# Shaping a nanobody interface on a Holdemania glyoxalase-domain protein

The starting design was a 121-residue nanobody modelled with all three CDR loops against its target, a glyoxalase/fosfomycin resistance/dioxygenase domain-containing protein from Holdemania. Every structure and every effect on binding described here came from computation, not from experiment.

Target sequence: MQSMVVFYQCRSLAATDAFYIQQLGLKLWHIQNGCHIYDSGYGYLGFVETDHFELPAYSCISFNCENCAEVDRLYETFKGTEGVRAPQRHPQFAVYSFFIQDPDGYTVEFQKILEEGEQ

Starting nanobody: QVQLVESGGGVVQPGRSLRLSCAASGFIISNSAMGWYRQAPGKQRELVASIGVITDGTYYADSVKGRFTISRDNSKNTMYLQMNSLKPEDTAVYYCAKNNFKGNTLAYDVWGQGTQVTVSS

In silico complex, binder last:
């Protein structure tokens, strides 16, 4: 086994490319018929363009940050966008994170998983 | 107040190199996706290179891939475009741009005034 890819549907590969490549900095790793696969350096995300898009009821693409300062830095990039709230500590889940949406409405999270005893 | 100032343009012979600089003020350059665009006379502005916010991953237009390198120096709050093996087709005004994420779309809505690059034989 060499790797794995998680696949999603999208409305437009042009819009998806603009977000994951130009905004976030992922590499376009592979192109298939109507499908782009991105390399984040930490895993692969694949998107298949469809005319019959339906957003799943629950999904979360979560990027693990090195520290809470990186979460705060990324929040500065996206703050002021409608619906984007400041990062919060979640003691129940031991994370510090905030959320945005990609072009199709998929939830994207930037999180720091807090170490044991951190609060 | 957010400002971008390009420098380093000039007139050079084909095959030579130039390094463009984009000095940023009013924001921290590592907090934004940044891009270099160019506009030749009578043509639309085109994306040449970009650098993202989470992996420092870079994108290059096919016409410059292998010859141009985008980078940033966070300590100087400055982005660079190293342009090697310049061709007459690279003649354009070069702009740096700051991405402002707007809803679900990429938007570059803060621009520098541009720096002229002329490659003539």
């Amino acid at each position: 086994m060499q790797s794995m890819v998680v696949f999603y549907q999208c409305r437009s590969l042009a819009a998806t490319d603009a977000f994951y490549i130009q905004q976030l900095g992922l590499k376009l790793w592979h192109i298939q018929n109507g499908c782009h696969i991105y390399d984040s350096g930490y895993g692969y995300l694949g998107f298949v363009e469809t005319d019959h898009f339906e957003l799943p009821a629950y999904s979360c693409i979560s990027f693990n940050c090195e520290n809470c300062a990186e979460v705060d830095r990324l929040y500065e990039t996206f703050k002021g966008t409608e619906g984007v709230r400041a990062p919060q500590r979640h003691p129940q889940f031991a994370v510090y994170s905030f959320f945005i949406q990609d072009p199709d409405g998929y939830t994207v999270e930037f999180q720091k998983i807090l170490e044991e005893g951190e609060q | 107040q957010v400002q971008l100032v390009e420098s380093g343009g000039g007139v050079v012979q084909p095959g030579r190199s130039l390094r463009l600089s984009c000095a940023a003020s009013g924001f921290i350059i590592s907090n934004s996706a940044m891009g270099w665009y160019r506009q030749a006379p009578g043509k639309q502005r085109e994306l040449v290179a970009s650098i993202g916010v989470i992996t420092d991953g870079t994108y290059y237009a096919d016409s410059v891939k292998g010859r141009f390198t985008i980078s940033r120096d966070n300590s100087k709050n400055t982005m660079y475009l190293q342009m090697n093996s310049l061709k007459p087709e690279d003649t354009a005004v070069y702009y740096c741009a700051k991405n402002n994420f707007k809803g679900n779309t990429l938007a570059y809505d803060v621009w520098g005034q541009g720096t002229q690059v002329t490659v003539s034989s």

Residues are numbered sequentially along each chain, not by an antibody scheme.

The nanobody sat across two target helices, one spanning roughly Ala18 to Leu24 and the other Glu70 to Phe78. In CDR1, the backbones of Ser30 and Asn31 hydrogen-bonded to target Arg73 and Thr77. In CDR2, Val53 and Ile54 lay against a hydrophobic patch that included target Leu24 and Leu74. CDR3 placed Phe101 against target Phe19 and Phe78, and Leu106 against target Ala18, Gln22 and Gln23. The binder's Leu47 and Tyr59 rested on target Gln22 and Ile21, respectively.

## CDR2 and CDR3 against the helices

The first variant carried Gly52Gln, at a CDR2 glycine that only grazed target residues Gln22 to Gly25. Predicted binding was greatly reduced, and the complex could not be modelled with confidence. The loop probably passed too close to the end of the target helix to admit a glutamine side chain.

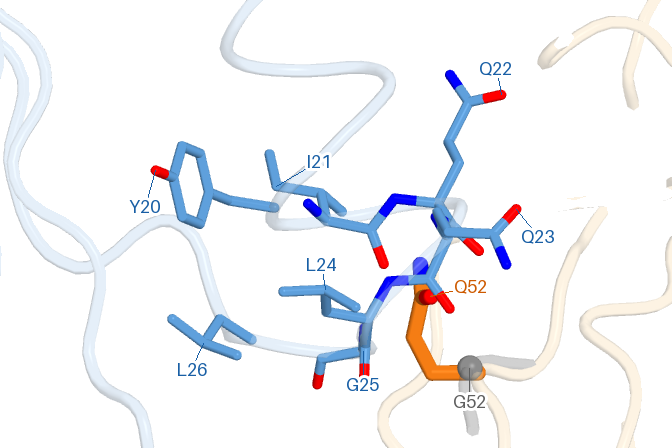
Gly52Gln laid onto the starting pose near target Tyr20 to Leu26, with the old side chain gray, the new one orange and target residues blue. Here and below, any dashes link polar atoms that lie close in one sampled model; the discussion ignores those that don't recur across predictions.

The next variant combined Ile54Leu, Phe101Tyr and Asn104Arg. Ile54 had touched target Leu24, Leu26, Phe63, Leu74 and Phe110; Phe101 had met target Phe19, Gln23, Phe78 and Thr81; and Asn104 had leaned on target Pro103. The combination was computed to be favorable and became the parent sequence, the base for further mutations.

Leu54 kept the hydrophobic patch except for target Leu26. Tyr101 stayed against both phenylalanines and added a hydrogen bond to the backbone of target Gln101, while Arg104 spread along target Gln101, Asp102, Pro103 and Gly105. Elsewhere, binder Tyr108 gained a hydrogen bond to target Gln22, and Val53 lost its backbone bond to target Leu24. Broader CDR3 contact may explain the gain, though no single mutation could be credited.

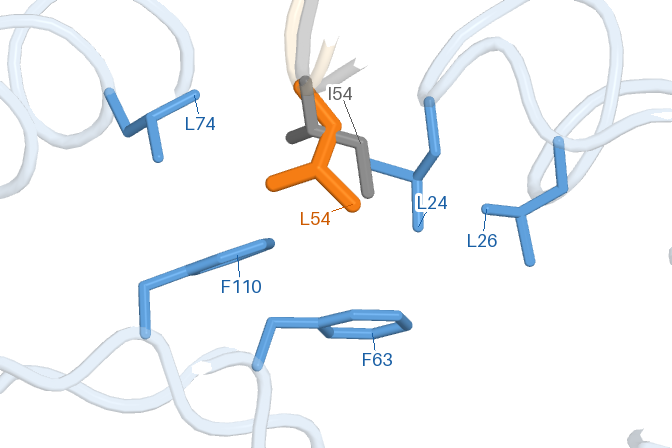
Ile54Leu among target Leu24, Leu26, Phe63, Leu74 and Phe110.

Gly52Leu put a hydrophobic residue at the glycine skimming target Gln22 to Gly25. It was computed to be strongly unfavorable and gave no reliable binding pose. Since polar glutamine and nonpolar leucine fared alike, the likely problem was bulk or the loss of glycine's backbone freedom.

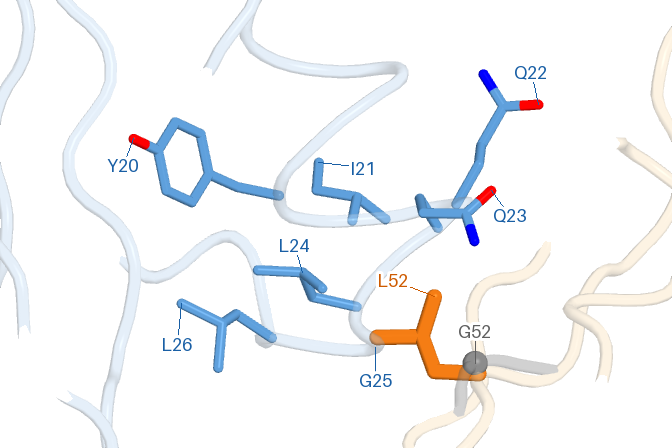
Gly52Leu laid onto the parent pose beside target Tyr20 to Leu26.

## CDR1 and its neighbors

Ser32Asp changed a CDR1 residue that had no lasting contact with the target. Predicted binding was reduced. The aspartate merely brushed target Thr77, so the contacts offered little explanation, although bringing an unpaired charge near an interface can be costly.

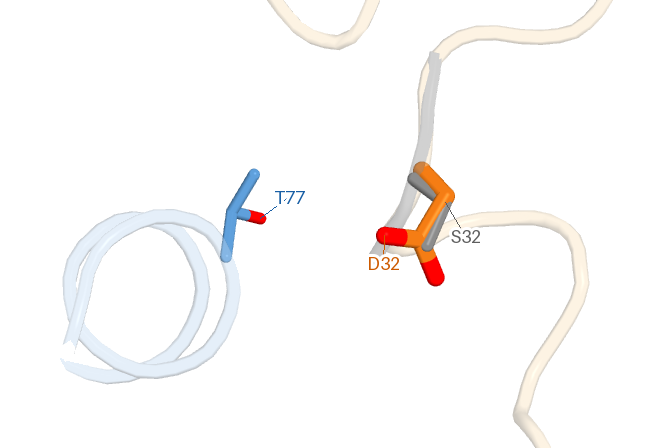
Ser32Asp next to target Thr77.

Asn31Tyr was paired with Ser50His. Asn31 had rested against target Arg73 with its backbone bonded to target Thr77, while Ser50 had lightly touched target Gln22. The pair was computed to be unfavorable. Tyr31 kept those contacts and reached target Glu76, and His50 pressed against target Gln22 and hydrogen-bonded to its backbone. However, framework Leu47 lost contact with that glutamine, suggesting that the new interactions came at the expense of an existing fit.

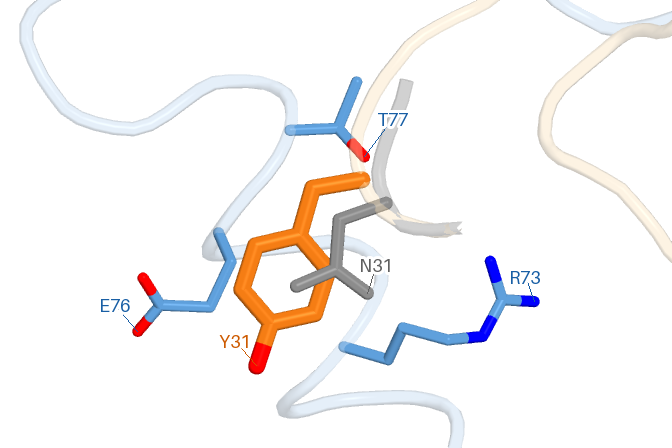
Asn31Tyr with target Arg73, Glu76 and Thr77.

Asn31Gln and Ser50Asp altered the same two positions, this time with Tyr101His, which replaced the ring lying against target Phe19 and Phe78. Predicted binding fell sharply, and the nanobody could not be placed reliably. A smaller, more polar ring may have suited the phenylalanines poorly, but either accompanying mutation could also have been responsible.

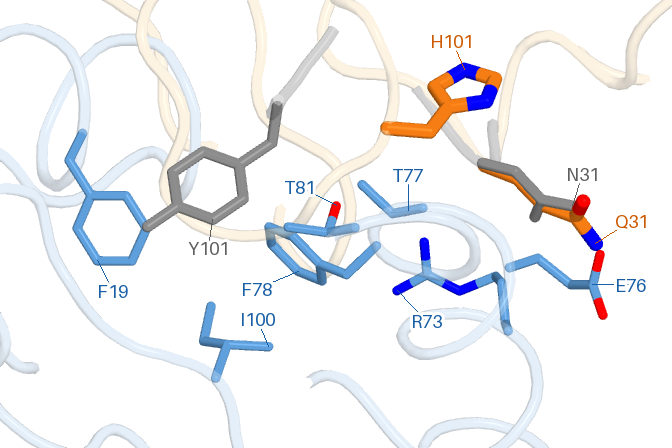
Tyr101His and Asn31Gln laid onto the parent pose, near target Phe19, Arg73, Thr77, Phe78 and Thr81.

Another variant joined Asn31Asp with Val53Met and Thr55Met. Asn31 had lain against target Arg73, Val53 against target Leu24, Leu74 and Thr77, and Thr55 loosely beside target Leu24 and Gly25. Together they reduced predicted binding.

Asp31 lost the packing against target Arg73. Met53 reached target Phe78 but gave up target Leu74, and neither its backbone nor that of Ser30 still bonded to the arginine. Met55 gained a backbone bond to target Leu24 and touched target Leu26 and Ser40. Binder Tyr59 shifted from target Ile21 to Gln22, which binder Leu47 no longer contacted. The longer side chains may have nudged the nanobody out of its seat.

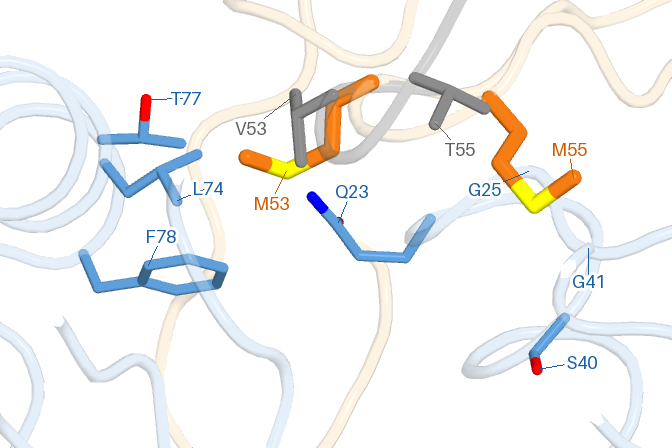
Val53Met and Thr55Met with target Gln23, Gly25, Ser40, Leu74, Thr77 and Phe78.

## The hydrophobic patch and the length of CDR3

Leu54Ile restored the starting residue at the patch around target Phe63 and Phe110, while Gly103Tyr replaced a CDR3 glycine that just reached target Thr81. This variant was computed to be highly unfavorable, with no trustworthy pose. Because isoleucine had been accommodated in the starting design, the bulky tyrosine was the likelier cause, although it was not tested alone.

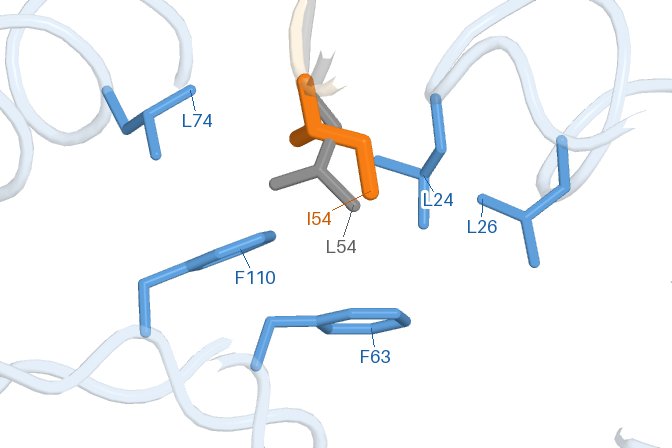
Leu54Ile among target Leu24, Leu26, Phe63, Leu74 and Phe110.

Asn100Ser and Ala107Ser changed two CDR3 residues that made no persistent contact with the target. Predicted binding was improved, and both serines entered the parent sequence. Ser100 only grazed target Gln23, and Ser107 still had no stable partner on the target. Direct contacts did not explain the gain; an effect on loop shape was one possibility.

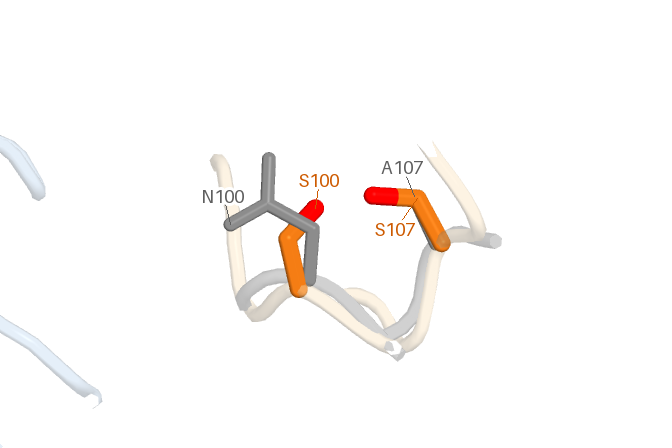
Asn100Ser and Ala107Ser, with no target residue close enough to be drawn.

Asn99Gly removed a CDR3 side chain that had faintly touched target Gln23. The mutation was computed to be favorable and was carried forward. Gly99 made no consistent target contact. Binder Thr55 lost the hydrogen bonds it had made in the parent to the backbone of target Leu24 and Gly25, and Arg104 lost contact with target Asp102. These losses could not account for the gain, but glycine may have relieved strain at the base of CDR3.

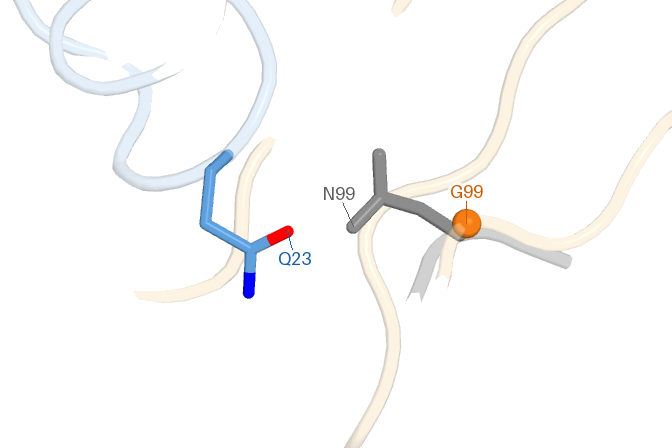
Asn99Gly near target Gln23.

## The CDR2 tip and surrounding contacts

Val53Gln replaced the valine that sat against target Leu24, Leu74 and Thr77 and made backbone hydrogen bonds to target Gln23 and Arg73. A large reduction in predicted binding followed, and the pose became uncertain. A longer side chain ending in a polar amide probably matched this snug, largely nonpolar site poorly.

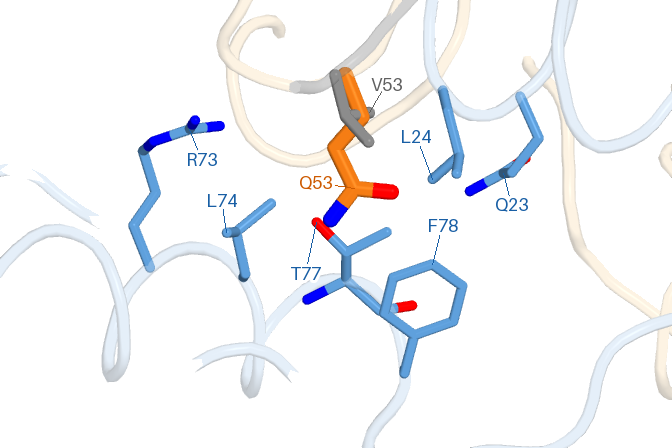
Val53Gln laid onto the parent pose among target Gln23, Leu24, Arg73, Leu74, Thr77 and Phe78.

Ser30Asn, Leu54Tyr and Thr55Asp were introduced together. The Ser30 backbone had bonded to target Arg73, Leu54 had nestled among target Leu24, Phe63, Leu74 and Phe110, and Thr55 had skimmed target Leu24 and Gly25. The set was computed to be strongly unfavorable, and no dependable complex emerged. Tyrosine may have overfilled the hydrophobic patch, or aspartate may have brought charge too near it; the three effects could not be separated.

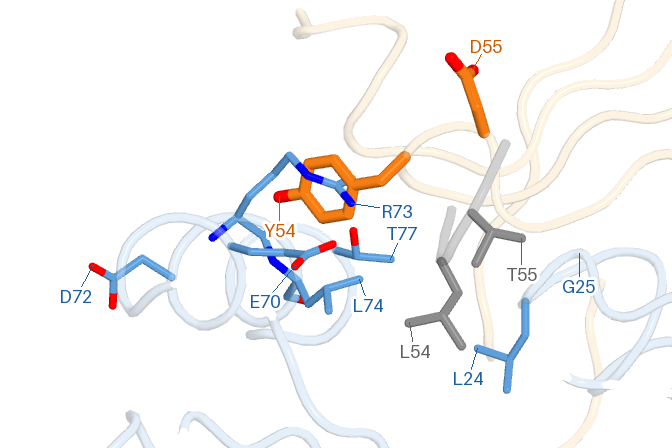
Leu54Tyr and Thr55Asp laid onto the parent pose, near target Leu24, Gly25, Glu70, Arg73 and Leu74.

The following variant carried Ile51Thr, Gly52Met and Arg104Gly. Ile51 had marginal contact with target Gln22, as Gly52 did with target Gln22 to Gly25. In this parent, Arg104 hydrogen-bonded to target Gln101 and lay against target Pro103. Predicted binding was greatly reduced, leaving no pose firm enough to interpret. The result agreed with the earlier substitutions of Gly52, though the other mutations may have added to it.

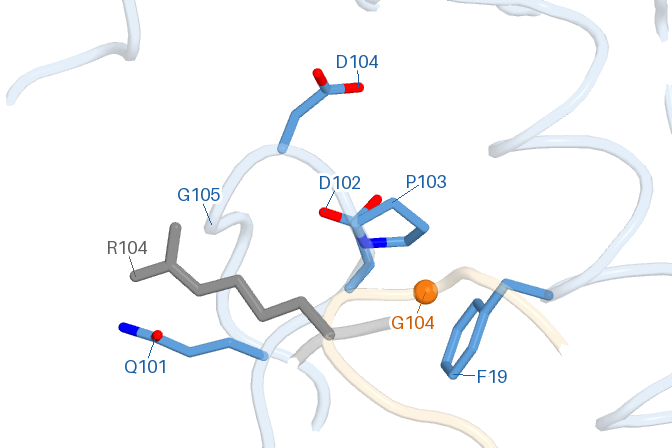
Arg104Gly laid onto the parent pose beside target Phe19 and Gln101 to Gly105.

Ala33Leu enlarged a CDR1 residue resting on target Gln23, and Val53Thr put a hydroxyl on the side chain facing target Leu24 and Leu74. The pair was computed to be very unfavorable. Leu33 touched target Gln22 and Gln23, while Thr53 made new hydrogen bonds to target Gln23 but lost both leucines. Binder Thr55 regained its bonds to the target backbone, and Arg104 its contact with target Asp102. Meanwhile, binder Leu106 left target Gln23, and Tyr108 lost its bond to target Gln22. The added hydrogen bonds apparently could not offset lost hydrophobic packing, crowding by Leu33, or both.

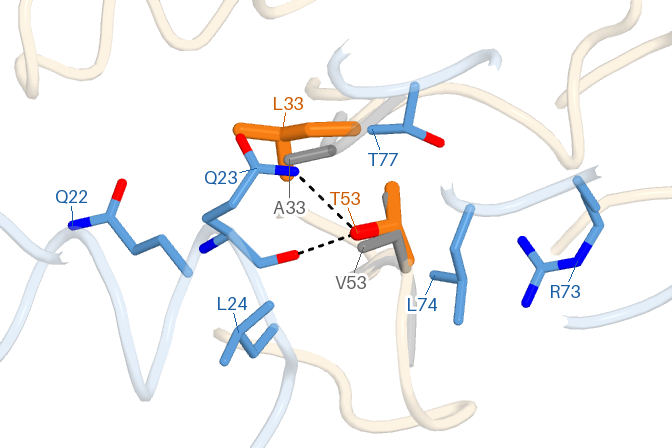
Val53Thr and Ala33Leu with target Gln22, Gln23, Leu24, Arg73, Leu74 and Thr77.

## CDR2, CDR3 and the target loop around Pro103

Gly52Leu was tried again, now with Arg104Gln. The glycine had lain close to target Gln22 to Gly25, and the arginine had engaged target Gln101 and Pro103. Predicted binding dropped steeply, and the modelled placement was unreliable. Gly52Leu alone had done the same in an earlier parent, so this revealed little about glutamine at position 104.

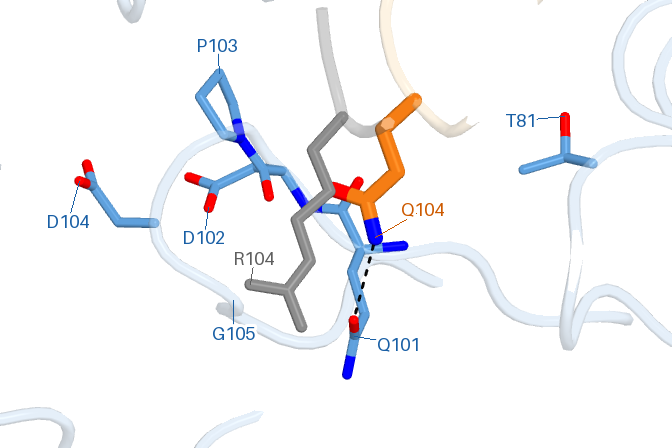
Arg104Gln beside target Thr81 and Gln101 to Gly105.

Val53Asp, Tyr101Thr and Arg104Met changed the valine against target Leu24 and Leu74, the ring against target Phe19 and Phe78, and the arginine bonded to target Gln101. The combination was computed to be highly unfavorable and yielded no convincing pose. Placing a charge against leucines and removing aromatic packing were both plausible causes, but neither was isolated.

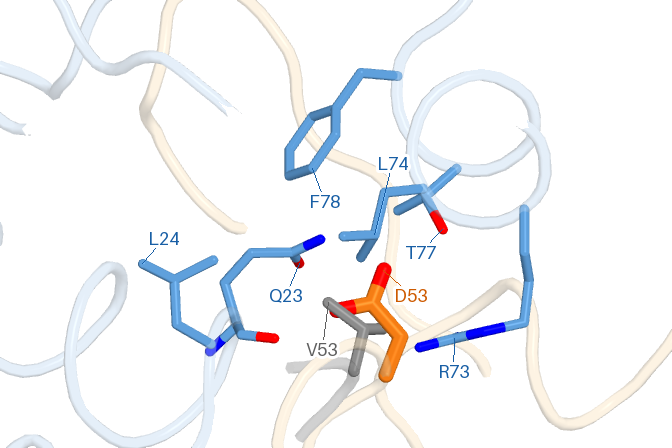
Val53Asp laid onto the parent pose among target Gln23, Leu24, Arg73, Leu74, Thr77 and Phe78.

Gly99Ala added a methyl group at a position with no regular target contact, and Arg104Tyr replaced the arginine on target Gln101 and Pro103. Predicted binding was much reduced. Ala99 brushed target Gln23. Tyr104 lay against target Gln101 and hydrogen-bonded to the backbone of target Glu82, but lacked the arginine's hydrogen bond and proline contact. Binder Tyr101 gained packing with target Thr81 and Ile100, and Thr55 bonded to the backbone of target Gly25. Despite these additions, CDR3 may have suffered from losing the glycine's flexibility or the arginine's hold on the target loop.

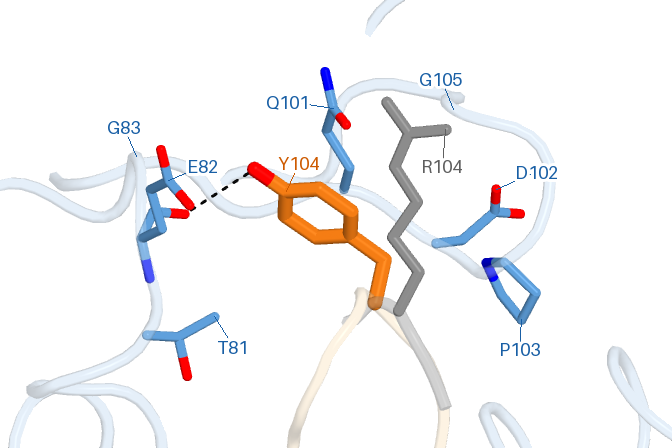
Arg104Tyr with target Thr81, Glu82, Gln101 and Pro103.

## The interface as a whole

The best design was the parent sequence established by Asn99Gly. It carried Ile54Leu, Asn99Gly, Asn100Ser, Phe101Tyr, Asn104Arg and Ala107Ser. Its predicted binding was greatly improved over the start, and its interface was modelled with confidence.

Final nanobody: QVQLVESGGGVVQPGRSLRLSCAASGFIISNSAMGWYRQAPGKQRELVASIGVLTDGTYYADSVKGRFTISRDNSKNTMYLQMNSLKPEDTAVYYCAKGSYKGRTLSYDVWGQGTQVTVSS

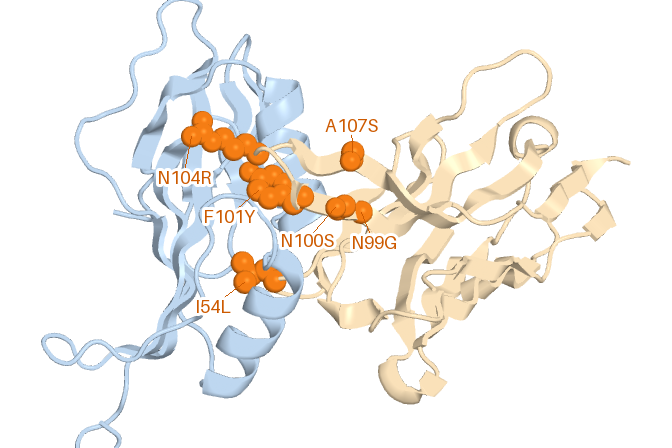
The whole final complex, with the target pale blue, the binder pale orange and side chains that differ from the start as orange spheres.

The predictions favored a compact, hydrophobic CDR2 tip: glycine at position 52, valine at 53 against target Leu24 and Leu74, and an aliphatic residue such as leucine at 54 reaching target Phe63 and Phe110. In CDR3 they favored tyrosine at 101 against target Phe19 and Phe78, together with arginine at 104 on target Gln101 and Pro103. Small residues suited the base of that loop, namely glycine at 99 and, as a pair, serines at 100 and 107. Backbone hydrogen bonds from CDR1 to target Arg73 and Thr77, and contacts from binder Ala33, Leu47, Tyr59, Leu106 and Tyr108 along the helix bearing target Gln22, completed the interface.

The predictions disfavored every variant with a side chain at position 52 or a polar or longer one at 53, as well as aspartate at 32. With less certainty about the cause, they also disfavored combinations that added bulk at 33, 50, 54 or 103, or that replaced Tyr101 or Arg104. Overall, they favored preserving the close hydrophobic fit over adding hydrogen bonds that disturbed it.